The target was a RidA family protein.

Target sequence: MTHALINPDGLHDPVPFGYSHTAVVPAGTELVLIAGQYGSGPDGAVVSTDFTEQVKQAFFNVGVALAAHGLDLGHVVQLRTYVVNHDVSKLGPIAEAVREGWGANPPTQTLIGVASLAAPDVLFEVEALAARP

Starting antibody Fv, numbered sequentially along each chain: VH: EVQLVESGGGLVKPGGSLKLSCAASGFDFDKSDMSWVRQSPEKRLEWVATIGADGSETYYPDSVKGRFTISRDNAKNTLYLQMSSLRSDDTAIYYCTRNVHYGWILGYWGQGTILTVSS VL: DIVVTQSPKFMSTSAGDRVSITCKARQDISTYLNWYQQKPGQSPKLLIYRASYRATGVPDRFTGSGSGTDFTLTISSVQSEDVADYFCQQSKNNQITFGAGTKLELK

Modelled complex:
Amino acid sequence: MTHALINPDGLHDPVPFGYSHTAVVPAGTELVLIAGQYGSGPDGAVVSTDFTEQVKQAFFNVGVALAAHGLDLGHVVQLRTYVVNHDVSKLGPIAEAVREGWGANPPTQTLIGVASLAAPDVLFEVEALAARP
Amino acid sequence: EVQLVESGGGLVKPGGSLKLSCAASGFDFDKSDMSWVRQSPEKRLEWVATIGADGSETYYPDSVKGRFTISRDNAKNTLYLQMSSLRSDDTAIYYCTRNVHYGWILGYWGQGTILTVSS
Amino acid sequence: DIVVTQSPKFMSTSAGDRVSITCKARQDISTYLNWYQQKPGQSPKLLIYRASYRATGVPDRFTGSGSGTDFTLTISSVQSEDVADYFCQQSKNNQITFGAGTKLELK
């Protein structure tokens, strides 16, 4: 069974901002929960002090986690993004990373500004929920 | 198992047109970005097109832009490459590829179909 | 377009030898560099992605390293089934370019 993204006419167009308003997951669908991914390399250290590079690596790590379950980015129904000391300058890099991964059909997303994450050099984290059809 | 089977190659005269097809199976076709890559007789690899999973976004290098059109039919699990204004330097094996992971990583390749452009 | 340059173009080696193939980008491509193997008569096959991640089923004698502009594919102990052409490929900025290839042969 395949999830469906629906953006109701009564809400603003969310796609230019990098998300969809709703996703429908049919009953009986197997869910794959992906723990928050940060901009880590294979050794667990962040790959860069640059926010944009941490964002790109975090989304790449979501792809690696999906591949362990035979899934692609298109199976993701929900993202949650966590941004240390969020300001509007952080929106562009996140929206571009989502566009690279999902084009015109982004999953649902909530962006949350936080004071800090698990380690002081971690600037960005993303968790994902995927559905196996 | 992932299977990508190209067809539609052949002999075409310069200035001609041809449409390639790629039948896909063993994965969720409508969730994957897809690409075409060609290999010249000198074994040089060249990317020729990428299409997003839903077909809404397409990308081309300058060498084929305006002459080649990538498309997909997700109901038929089929990728297409429409080629026009063909030149002798378009002679190659054309591979259908499935992009994997985040980014444009060409994870699975078909066996290819041969296009020869000759007078 | 971001040009990548492979060296050497040809390599003749003995089974069990350690070999390295380099790929140099004209500009910083971070880790957006992949490696492919093409055995005689076959289509290309993904070996290494994002500079250092092994694709499924690739033996651990294949390792990728590097970032920025300089990248290396290393085969720690060459086997007879490793006779192939090897290609690097970059994918930064929604563009794909390939190196010219390295042909690996056994003596």

All structures and outcomes here were computed predictions, unconfirmed by experiment.

The first design combined heavy-chain D54G and Y59W with light-chain R50W. D54 had hydrogen-bonded to target N105, Y59 had no steady contact, and R50 had hydrogen-bonded to target Q57 while resting against F60. The calculation strongly disfavored the combination and found no reliable binding mode. Lost polar contacts may have contributed, but no single replacement could be blamed.

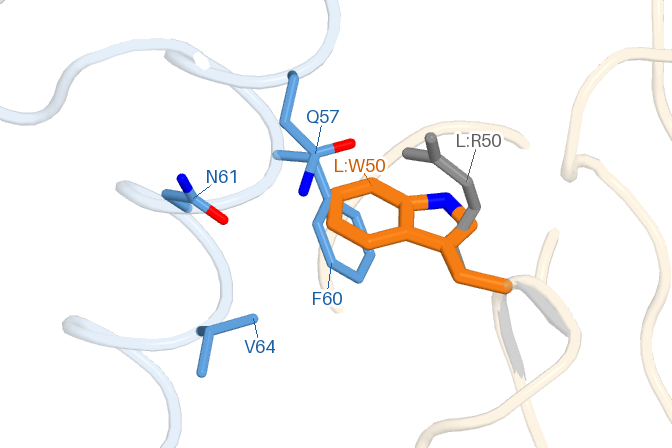
Light-chain R50W overlaid on the baseline pose near target Q57, F60 and V64, with the old side chain gray, the new orange and target residues blue. Throughout, dashed lines are the polar contacts of just the one model drawn; the text goes by what most predictions agree on, which may be fewer bonds.

Light-chain T31N replaced a CDR-L1 threonine that had no steady target contact. It was predicted to be advantageous and became the baseline. N31 hydrogen-bonded to target Q57, probably because its amide reached farther than the threonine hydroxyl. Elsewhere, light-chain K92 gained a salt bridge with target E53, and heavy-chain D54 bonded to the target A104 backbone.

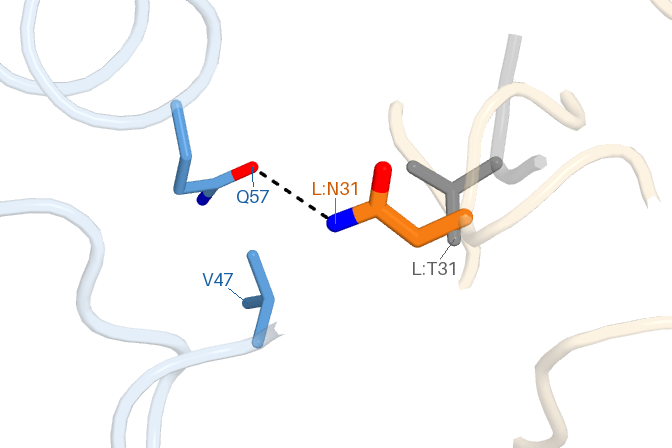
Light-chain T31N with target V47 and Q57.

Heavy-chain H101N changed a CDR-H3 histidine that lay against target F60. The calculation disfavored it. Asparagine only grazed target F60 and E100, and the pose shifted, bringing heavy-chain D33 near the like-charged target E100. A small amide probably covered this hydrophobic surface less well than a ring.

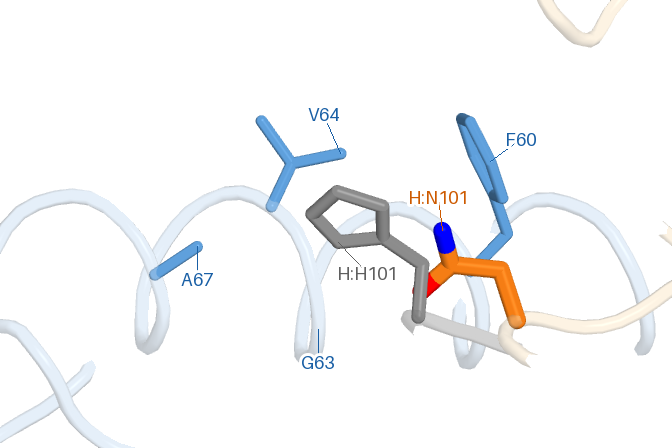
Heavy-chain H101N with target F60, G63, V64 and A67.

Heavy-chain D54W came with light-chain R50K and Y53K. D54 had bonded to the target A104 backbone, R50 had engaged target Q57 and F60, and Y53 had touched target P42 and F60. The set was predicted to be severely damaging, leaving the placement uncertain. Polar and aromatic contacts had changed together, so their effects could not be separated.

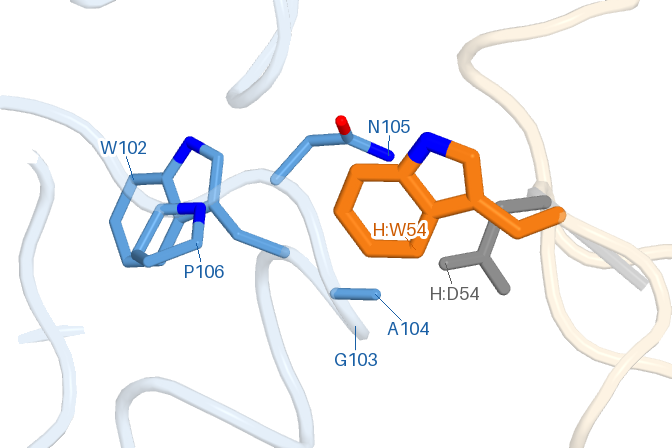
Heavy-chain D54W overlaid on the baseline pose near target A104 and N105.

Heavy-chain H101Y returned to the histidine beside target F60. This design was favored by the calculation and carried forward. Tyrosine kept that contact and extended to target V64 and A67, suggesting that a larger ring covered more of the nonpolar helix face.

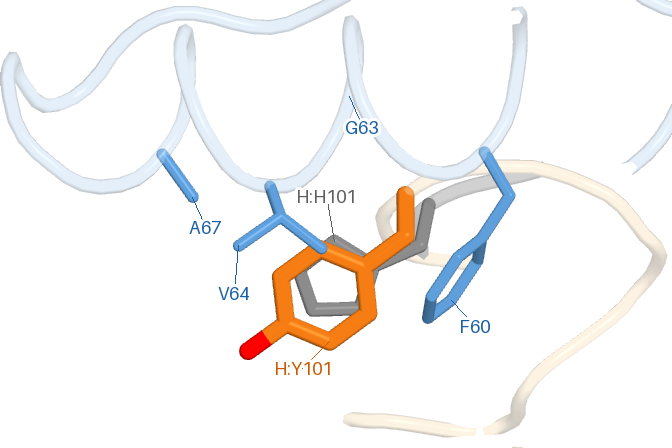
Heavy-chain H101Y with target F60, V64 and A67.

Heavy-chain Y101F removed the hydroxyl from that tyrosine, which had lain across target F60, V64 and A67. The calculation strongly disfavored it and gave no dependable pose. Ring size alone was evidently insufficient, but Y101 had shown no hydrogen bond to the target, so the contacts did not explain the drop.

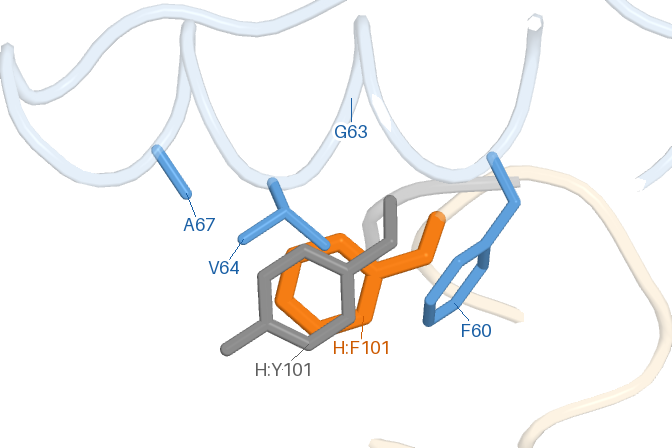
Heavy-chain Y101F with target F60, V64 and A67.

Heavy-chain K31A shortened a CDR-H1 lysine that rested against target G74 and H75. It was predicted to be roughly neutral, and the baseline kept lysine. Alanine still touched target G74, so the contact with H75 seemed dispensable in this background.

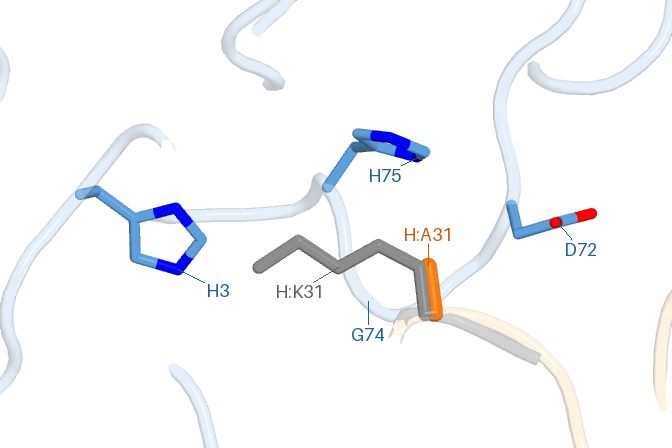
Heavy-chain K31A with target G74 and H75.

Heavy-chain Y102R replaced a CDR-H3 tyrosine nestled among target K56, F59, F60, L73, A97, E100 and G101, with hydrogen bonds to E100 and the A97 backbone. The predicted damage was large, and no clear binding mode emerged. A flexible, charged side chain probably suited this partly hydrophobic pocket poorly, despite the nearby glutamate.

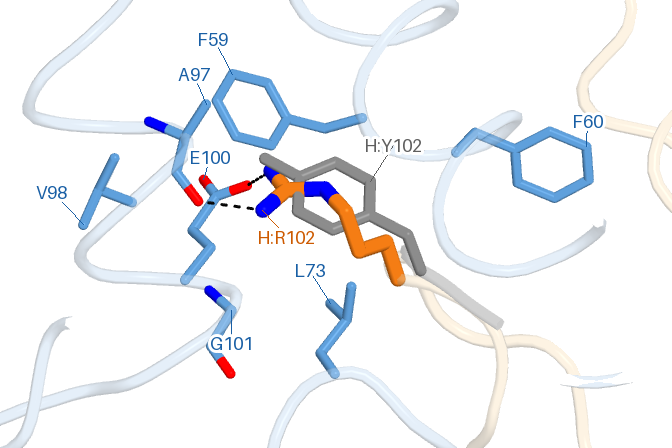
Heavy-chain Y102R with target F59, F60, L73, A97 and E100.

Light-chain Y53S trimmed a CDR-L2 ring that touched target P42 and F60. It was heavily disfavored, and the antibody could not be placed reliably. Serine was presumably too small to supply the same nonpolar contact.

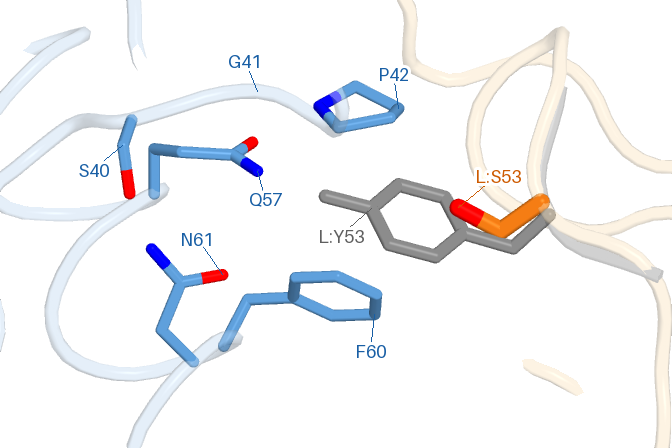
Light-chain Y53S overlaid on the baseline pose near target P42 and F60.

Light-chain Y49G removed a framework ring that also touched target F60. The calculation favored this design, which became the baseline. Glycine made no steady contact, and heavy-chain S56 lost a bond to the target A104 backbone, but light-chain Y53 now reached target V64. The freed space may have let Y53 settle better against the helix.

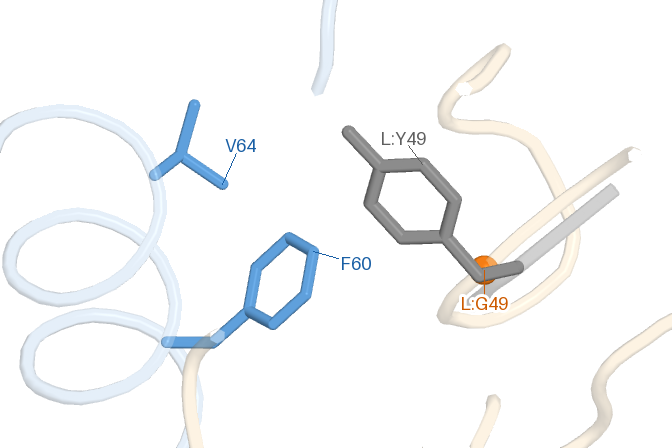
Light-chain Y49G with target F60 and V64.

Heavy-chain K31A and E57D were joined by light-chain N94D. K31 had touched target G74 and H75, E57 had formed a salt bridge with target R99, and N94 had no steady partner. Together they were predicted to be highly damaging. D57 kept the salt bridge and D94 made no steady contact, but A31 only brushed target G101 and W102. Heavy-chain D28 and S32 lost their bonds to target H75 and D72, respectively, suggesting that CDR-H1 had slipped.

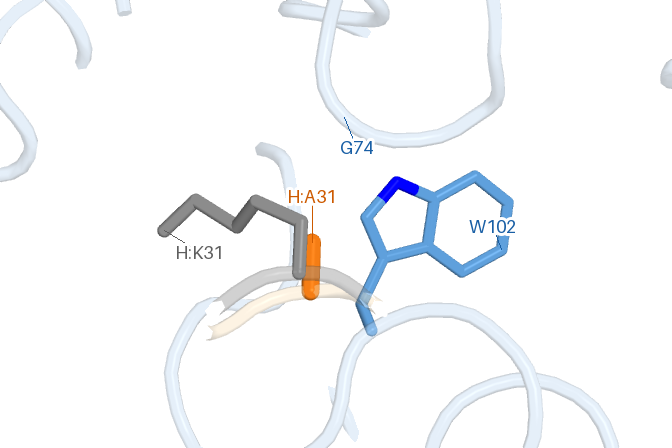
Heavy-chain K31A near target G74 and W102, with the earlier binder overlaid on the new pose.

Heavy-chain K31A was then made alone, again shortening the lysine beside target G74 and H75. The calculation strongly disfavored it. A31 moved against target W102 and the same CDR-H1 bonds disappeared, so this replacement could account for the preceding result. It had been tolerated before light-chain Y49G, which suggested that the lysine's value depended on the background, although the contacts did not show why.

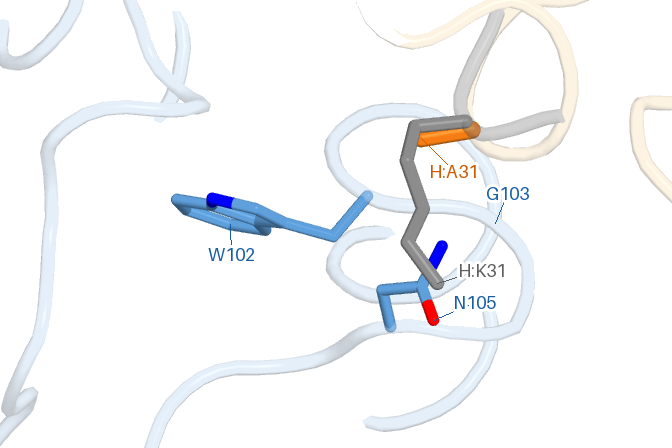
Heavy-chain K31A near target W102, G103 and N105, with the earlier binder overlaid on the new pose.

Heavy-chain S32A accompanied light-chain S30I and N31I. The original residues had hydrogen-bonded to target D72, E53 and Q57, respectively. This design was predicted to be very damaging, with no trustworthy pose. Nonpolar side chains could not supply those bonds, a plausible cause, though no replacement was isolated.

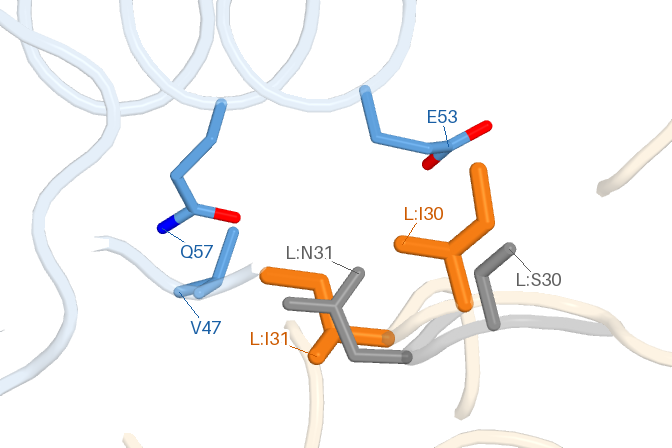
Light-chain S30I and N31I overlaid on the baseline pose near target V47, E53 and Q57.

Heavy-chain D33S and W104F were combined with light-chain N94D. D33 had grazed target E100, while W104 and N94 had no steady contacts. The combination was favored and became the baseline. S33 made no steady contact, F104 skimmed target E100, and D94 sat near the like-charged target E96 and E100. Heavy-chain K31, D54 and S56 gained bonds to the target backbone at G74, N105 and A104, respectively, while light-chain S30 lost its bond to target E53. Removing the D33 charge may have helped, but D94 added a similar mismatch, and credit could not be assigned.

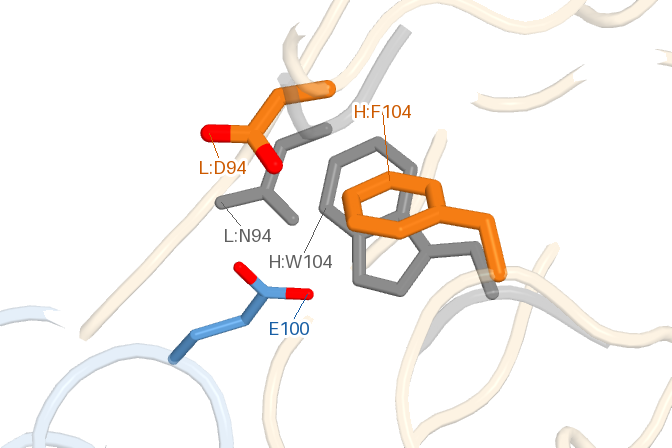
Light-chain N94D and heavy-chain W104F with target E100.

Heavy-chain Y102F took the hydroxyl from the pocket tyrosine, which had bonded to the target A97 backbone. The calculation disfavored it by a wide margin. Phenylalanine kept part of the pocket and reached target W102, but lost the hydrogen bond and the contacts with target K56, F60 and A97. Heavy-chain D28 also left target H75. The hydroxyl probably held the ring in position.

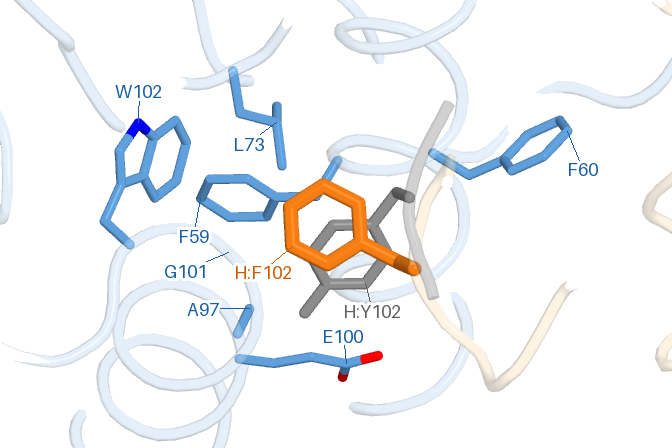
Heavy-chain Y102F with target F59, F60, L73, A97 and W102.

The best design carried heavy-chain D33S, H101Y and W104F with light-chain T31N, Y49G and N94D. The calculation greatly favored it over the start and predicted its interface with confidence.

Final sequence: VH: EVQLVESGGGLVKPGGSLKLSCAASGFDFDKSSMSWVRQSPEKRLEWVATIGADGSETYYPDSVKGRFTISRDNAKNTLYLQMSSLRSDDTAIYYCTRNVYYGFILGYWGQGTILTVSS VL: DIVVTQSPKFMSTSAGDRVSITCKARQDISNYLNWYQQKPGQSPKLLIGRASYRATGVPDRFTGSGSGTDFTLTISSVQSEDVADYFCQQSKNDQITFGAGTKLELK

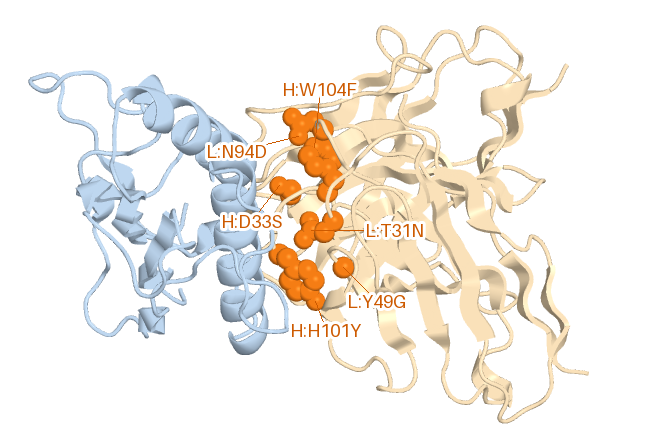
The final complex, with the target pale blue, the binder pale orange and side chains that differ from the start as orange spheres.

Overall, the predictions favored aromatic coverage around target F60: heavy-chain Y101 across F60, V64 and A67, heavy-chain Y102 in the pocket by F59, L73 and A97, and light-chain Y53 against F60 and V64. Light-chain position 49 did better as glycine than as tyrosine.

The favored design surrounded this core with polar partners. Light-chain N31 and R50 met target Q57, and light-chain Y32 and K92 met target E53. Heavy-chain D28, K31, S32 and R98 held the target D72–H75 stretch, while heavy-chain D54 and S56 engaged the target A104–N105 loop and heavy-chain E57 paired with target R99.

The predictions argued against replacing either CDR-H3 tyrosine, even with phenylalanine, shrinking light-chain Y53, shortening heavy-chain K31 once light-chain G49 was present, or making several hydrogen-bonding residues nonpolar at once.